Scientist: The target is the 4Fe-4S Wbl-type domain-containing protein from Allocatelliglobosispora scoriae.

Target sequence: MTDLSHPTKPPFDLADPPEDPPEACVDPVMWATARELLAEHEPVDGVCESCETTYLPCAGRLLADGGLQTACGVTAPTEEFWTHLMRIKAKKKAG

Starting minibinder: NKKLKEKAIKVLEEILAIIKAAKGDLDPDVKKKVWKIVQENISDSEIRLMVFLAMSEGNKAEAIKFIKKVIKDLQ

Folding the sequences together gives this model.
Amino acid sequence: MTDLSHPTKPPFDLADPPEDPPEACVDPVMWATARELLAEHEPVDGVCESCETTYLPCAGRLLADGGLQTACGVTAPTEEFWTHLMRIKAKKKAG
Amino acid sequence: NKKLKEKAIKVLEEILAIIKAAKGDLDPDVKKKVWKIVQENISDSEIRLMVFLAMSEGNKAEAIKFIKKVIKDLQ
């Protein structure tokens, strides 16, 4: 009831997130965008073709995971999350 | 692809201007305006999601910082 302001755990299984947003979702546009990214970065035979990498989870999947959680109000991404993400992306971009 | 990156950067700079013009933290009207611009002008889901995440806390200074990181990533 009053606890909707501070969810501490995702309302779904991060390893197998639902296609439709759960009831706890507060930002359906962010959810849908994260689902698009999740699909675009789904590995095939251990390879993420979008990232051109066998290192999993790829940057796109990490970003999607952050989006799904944030869309449900669990946590906002920290500076550490952004620093890590940008380091991974910079290594790929240099290649 | 370079042309697409330059277009995305220009859109992100417009978004920064909107955020900088906001008085204080980002209210729902500012977020809705930015969401619309992003959805209409940025086809790359990765870039769209990074913008949405940058604005998720509603803190103006953090949104500016993180969107600048997105711009730097595109350059």

Colleague: Every structure and binding change here is a computational prediction, not an observation.

Scientist: The first step is E46M+L53S+S56K, on the binder's third helix. E46 touches the target's L63 and forms a salt bridge with K89, L53 rests against M30, T70 and P77, and S56 skims that same patch. What happens?

Colleague: Predicted binding is much weaker, so the starting design remains the current lead. M46 reaches the target's L37 and K56 pairs with D27, but the K89 bridge goes and S53 hardly reaches anything. Replacing a hydrophobic anchor with small, polar serine is a plausible cause.

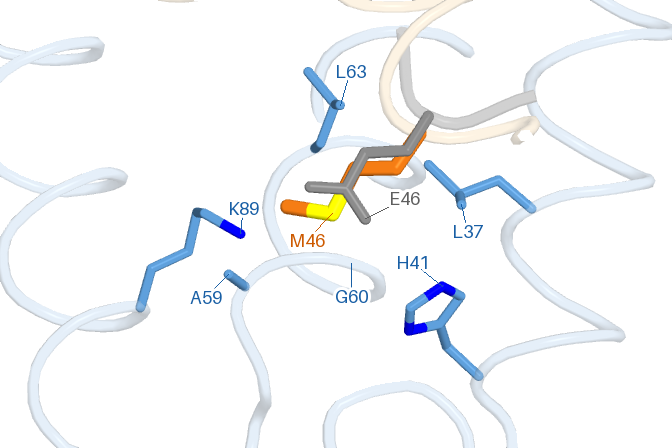
E46M is shown near the target's L37, L63 and K89, with the old side chain gray, the new one orange and target residues blue. Here and below, any dashes link polar atoms that lie close in one sampled model; only those that persist from model to model count as bonds in the text.

Scientist: Next comes F66M+D73K+Q75N. In helix four, F66 contacts the target's E79 and W82, while D73 bridges to K89 and makes a backbone hydrogen bond with K93. Q75 just brushes K93.

Colleague: That is expected to hurt. M66 keeps W82 but leaves E79, N75 has no lasting contact, and K73 loses both polar links. A positive charge probably sits poorly beside the target's lysines.

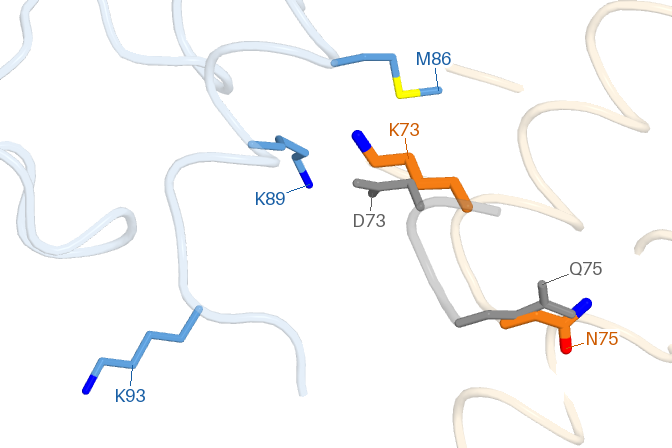
D73K and Q75N appear with the target's M86, K89 and K93.

Scientist: What about Q39R+E46Q+L53Y? Q39, in helix two, grazes the target's V29; E46 holds K89, and L53 covers M30, T70 and P77.

Colleague: Predicted affinity falls. R39 pairs with the target's E36, but Q46 loses its bridge, Y53 moves toward L63 and W82, and the binder shifts position. The bulky ring may contribute to that displacement.

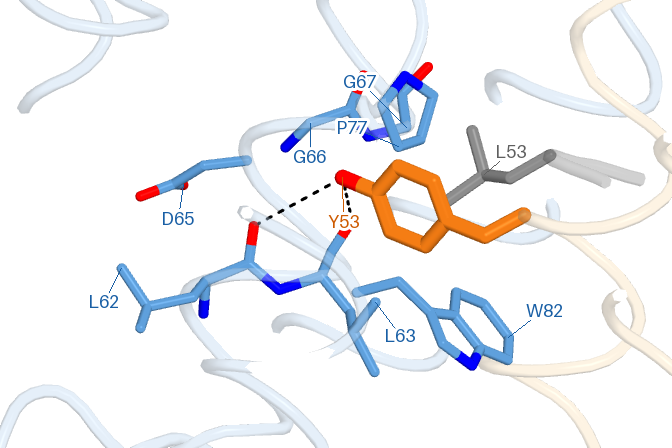
L53Y is drawn among the target's L63, G66, G67, P77 and W82.

Scientist: And E46D+F66A+L74M? E46 meets the target's L63 and K89, F66 meets E79 and W82, and L74 lies at the edge of K93.

Colleague: It is predicted to be tolerated, with no real gain, so the current lead stays. D46 gives up the target's K89 and hydrogen-bonds to H41, though near negatively charged E40. A66 still touches W82, and M74 holds nothing steadily. New contacts may offset the lost ones.

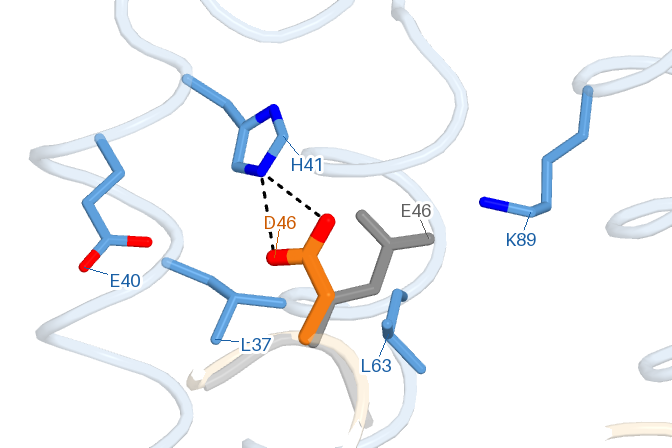
E46D is shown with the target's L37, E40, H41, L63 and K89.

Scientist: Take A54F+K72Y. A54, in helix three, sits against the target's W82, and K72 only just reaches K93.

Colleague: This variant is predicted to bind worse. F54 keeps that contact and Y72 finds no stable partner. The binder's V70 loses the target's W82 and D73 loses K89, suggesting that the added ring crowds helix four away.

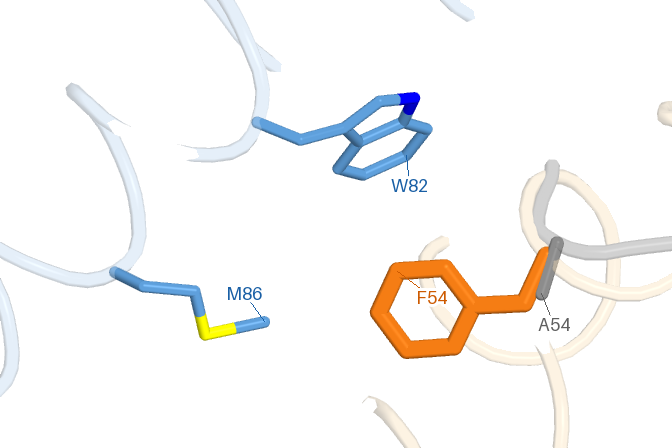
A54F appears beside the target's W82 and M86.

Scientist: How does K5L+L49Y+S56E fare? K5, in helix one, is near the target's like-charged K93. L49, in helix three, nestles against A34, L63 and G67, and S56 skims M30, T70, A76 and P77.

Colleague: It is predicted to be severely damaging. No reliable bound arrangement emerges, so there are no new contacts to read. Tyrosine may be too large for the space around L49, but that is inference.

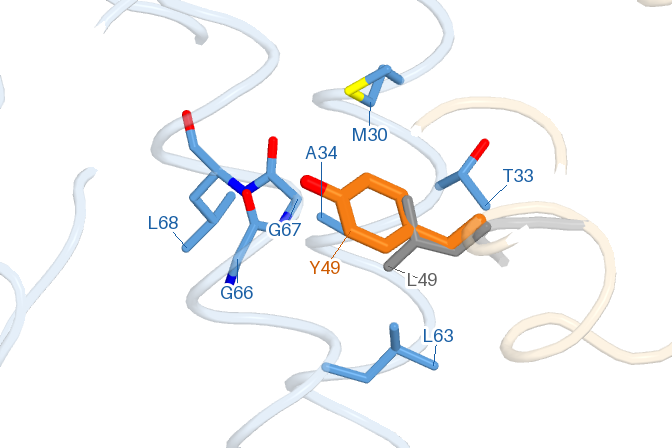
L49Y, overlaid on the earlier design's pose, is shown with the target's A34, L63 and G67.

Scientist: Then L49K+Q75E, changing the leucine against the target's A34, L63 and G67 and the glutamine that brushes K93?

Colleague: Predicted affinity falls sharply, and again the binder's placement is uncertain. Burying lysine's charge in a nonpolar hollow would be costly, making it the likelier culprit.

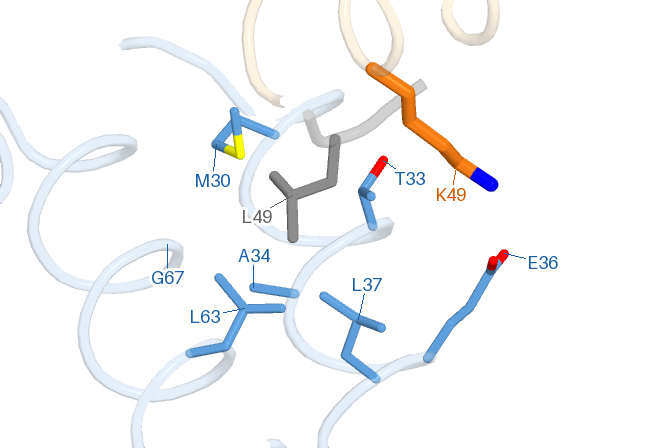
L49K is drawn near the target's A34, L37, L63 and G67.

Scientist: Consider F52I+S56L+E57A. F52, in helix three, spans the target's V29, M30 and T33. S56 lightly touches the neighboring patch, and loop residue E57 contacts A76.

Colleague: Predicted binding is weaker. L56 settles against the target's M30 and P77, but I52 misses V29 and A57 leaves A76. The shorter side chains probably cover this edge less well.

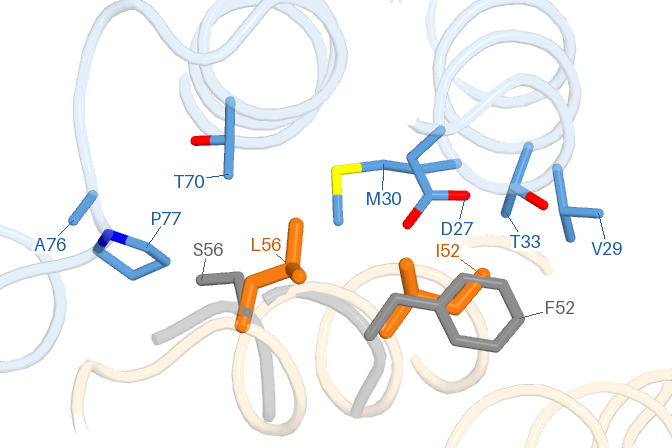
F52I and S56L appear with the target's V29, M30, T33 and P77.

Scientist: What of W35R+S45A+V70I? W35, in helix two, leans on the target's V29. S45, in helix three, touches E36 and hydrogen-bonds to E40. V70, in helix four, meets W82.

Colleague: That is expected to help, and it becomes the current lead. R35 forms a salt bridge with the target's D27, A45 keeps E36 without the hydrogen bond, and I70 stays on W82. The new charge pair and isoleucine's extra bulk could both contribute, but their effects aren't separated.

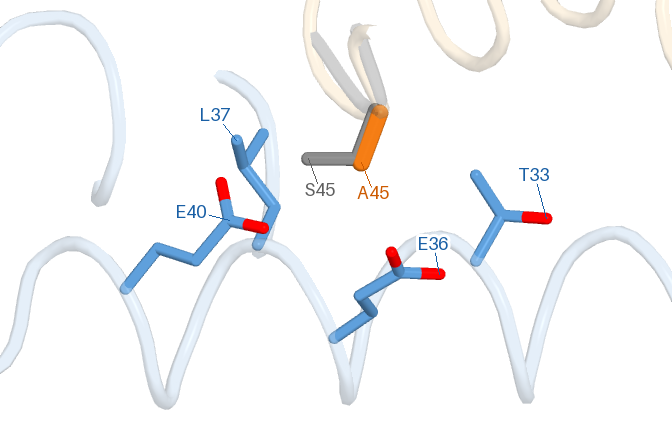
S45A is shown near the target's T33, E36, L37 and E40.

Scientist: From there, R48H+E57T+I70Y? R48, in helix three, bridges to the target's E36, E57 touches A76, and I70 touches W82.

Colleague: Predicted binding is about unchanged, and these aren't kept. H48 and T57 make only glancing contacts, while Y70 moves to the target's M86. The binder's L53 gains G66, F81 and W82, perhaps compensating for the lost bridge.

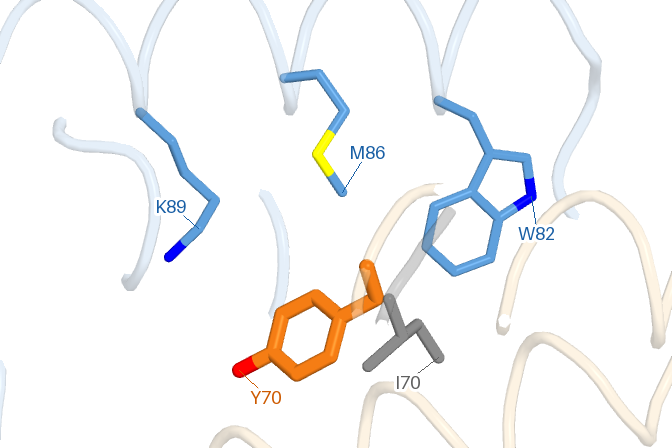
I70Y appears with the target's W82, M86 and K89.

Scientist: Now L49A+M50F+L53V, all in helix three. L49 lies against the target's A34, L63 and G67, M50 against L63 and W82, and L53 against M30, T70 and P77.

Colleague: It is predicted to bind far worse, with no trustworthy docking arrangement. Shrinking both leucines while putting a rigid ring between them probably spoils the hydrophobic fit.

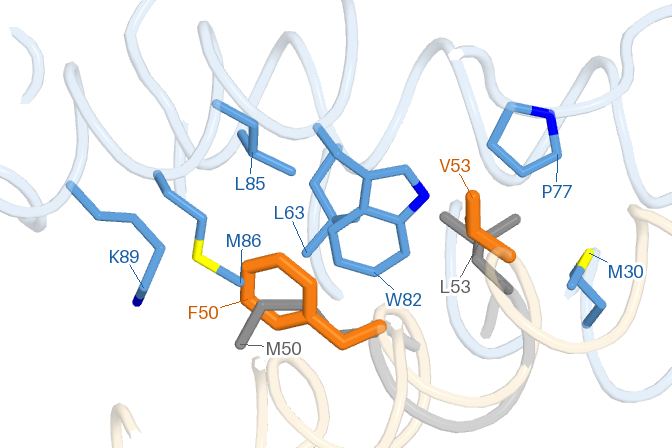
L53V and M50F are drawn with the target's M30, L63, P77 and W82.

Scientist: And E46D+R48Y+Q75L? E46 now touches the target's L37 as well as L63 and K89, R48 pairs with E36, and Q75 grazes K93.

Colleague: The combination is predicted to be damaging. D46 hydrogen-bonds to the target's H41 near like-charged E40, Y48 rests on T33, and L75 makes a backbone hydrogen bond with K93. Each lost salt bridge was dispensable in an earlier step, but losing both may be too much.

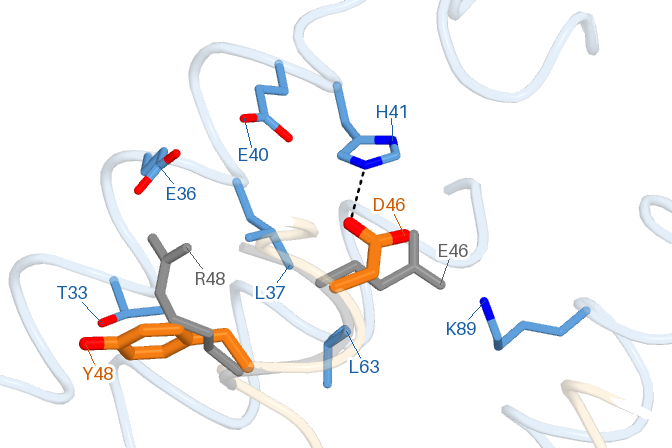
E46D and R48Y are shown with the target's T33, E36, E40, H41 and K89.

Scientist: What does N1S+F66Y do? N1 has no steady hold on the target, and F66 rests on its W82.

Colleague: Predicted affinity rises, making this the current lead. S1 stays unengaged, while Y66 keeps the target's W82 and hydrogen-bonds to E79. The binder's L53 also gains F81 and W82. Tyrosine is the likelier contributor, offering both a ring and a hydroxyl.

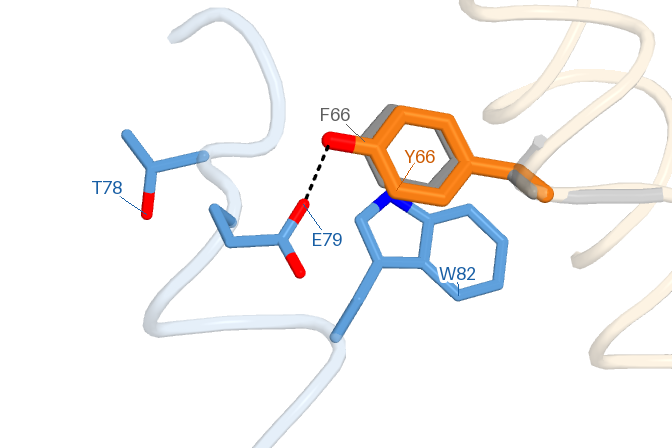
F66Y appears beside the target's T78, E79 and W82.

Scientist: Next is F52R+K72R. F52 covers the target's V29, M30 and T33, and K72 brushes K93.

Colleague: It is predicted to be tolerated, without displacing the current lead. R52 lies along the target's V29 and M30 and bridges to D27, but the binder's R35 loses that same partner, so this may be an even trade. R72 remains marginal.

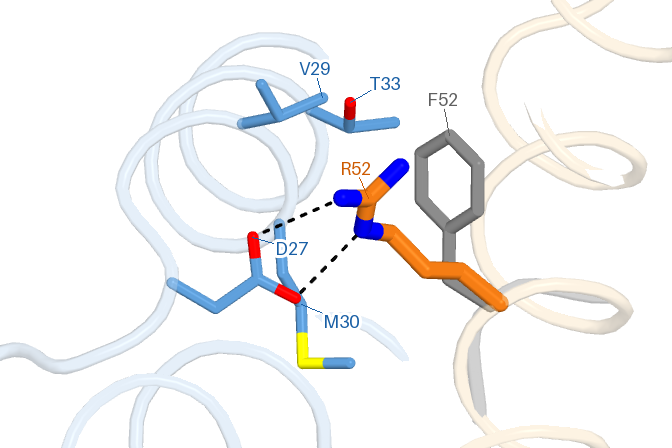
F52R is drawn with the target's D27, V29, M30 and T33.

Scientist: How about L49V+L53Y? L49 meets the target's A34, L63 and G67, while L53 spans M30, T70, P77, F81 and W82.

Colleague: That is expected to hurt badly. Y53 keeps the same partners, but V49 abandons the target's A34 and G67 for T33 and L37. Short, branched valine probably cannot fill the hollow, though tyrosine may share the blame.

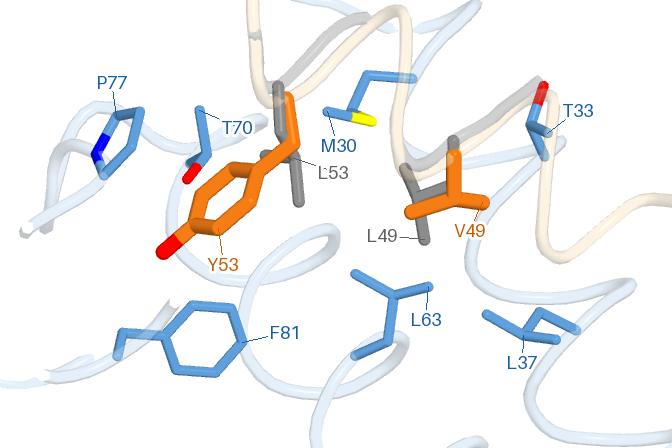
L53Y and L49V appear with the target's M30, T33, L37, L63, P77 and F81.

Scientist: And K5R+K31I+K69M? Neither K5 nor K31 steadily contacts the target now, and K69, in helix four, grazes its E79 and M86.

Colleague: Predicted binding is stronger, and this becomes the current lead. R5 and I31 remain unengaged, while M69 settles against the target's M86. That nonpolar pairing may explain the gain, which comes despite the binder's Y66 losing its hydrogen bond to E79.

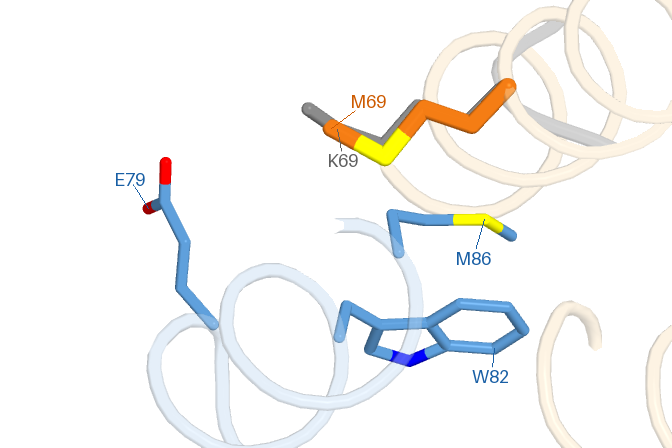
K69M is shown with the target's E79, W82 and M86.

Scientist: Then E6L+F52R+N59E? E6 and N59 have no lasting target contacts, and F52 covers the target's V29, M30 and T33.

Colleague: Predicted affinity holds about level, so the current lead stands. L6 and E59 stay unengaged, and R52 again trades the target's T33 for a D27 bridge. Arginine's long stem seems an adequate substitute for the ring along V29 and M30.

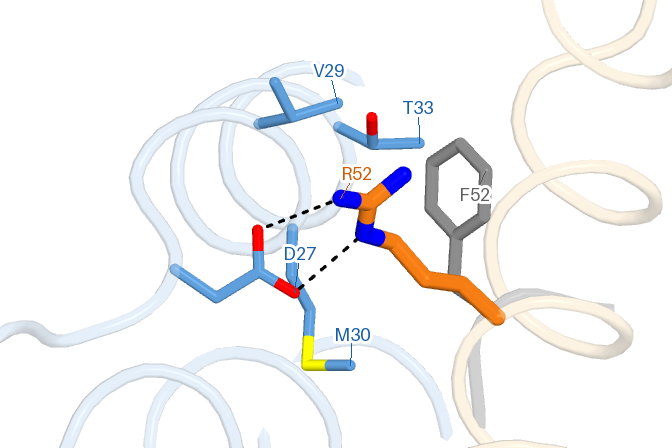
F52R appears near the target's D27, V29, M30 and T33.

Scientist: What about E46N+L53I? E46 contacts the target's L37, L63 and K89, and L53 reaches M30, G67, T70, P77, F81 and W82.

Colleague: The pair is predicted to be tolerated but no better, and isn't adopted. N46 exchanges the K89 bridge for hydrogen bonds with the target's E40 and H41. I53 loses M30 and T70 but keeps the rest, probably because it preserves leucine's size and hydrophobicity.

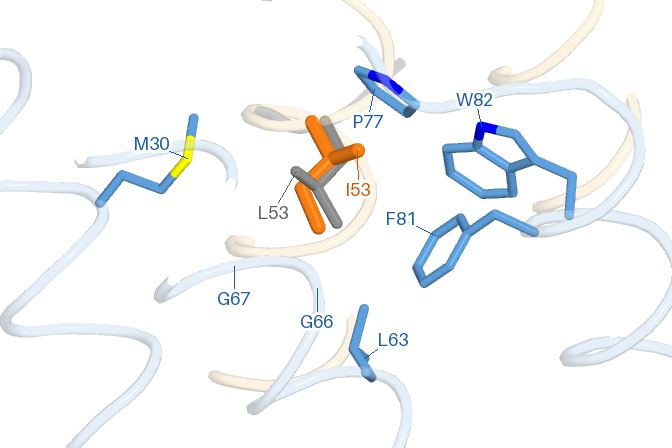
L53I is drawn among the target's M30, G67, P77, F81 and W82.

Scientist: Which design comes out best overall?

Colleague: The one carrying N1S+K5R+K31I+W35R+S45A+F66Y+K69M+V70I. It is predicted to bind far better than the start, with a confidently modelled interface.

Final sequence: SKKLREKAIKVLEEILAIIKAAKGDLDPDVIKKVRKIVQENISDAEIRLMVFLAMSEGNKAEAIKYIKMIIKDLQ

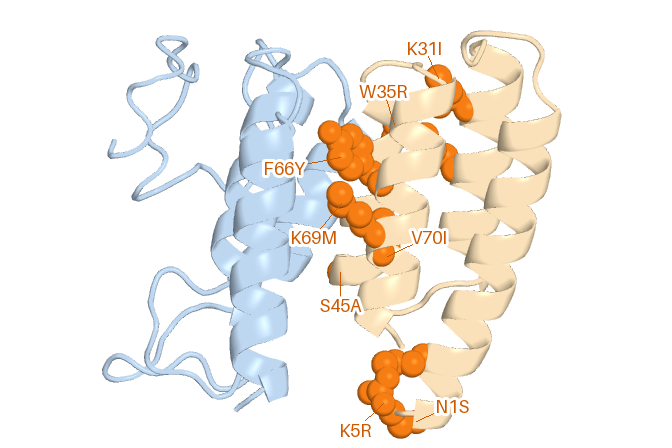
The whole final complex shows the target in pale blue and the binder in pale orange, with side chains that differ from the start as orange spheres.

Scientist: So what does this target want from a binder?

Colleague: The predictions favor a closely fitted hydrophobic core from helix three: leucine at 49 against the target's A34, L63 and G67, methionine at 50 against L63 and W82, and leucine or isoleucine at 53 near P77 and F81. Binder position 52 accepts phenylalanine or arginine. Around the target's W82 and M86, they favor small A54 alongside Y66, M69 and I70.

At the rim, the favored design pairs the binder's R35, R48 and K65 with the target's D27, E36 and E79, and its acidic E46 and D73 with K89, D73 also reaching K93. The bridges from 46 and 48 look individually replaceable.

The predictions argue against replacing the binder's L49, putting serine, valine or tyrosine at 53, crowding 54, or reversing the charge at 73. Since these substitutions all come in combinations, each preference remains an inference.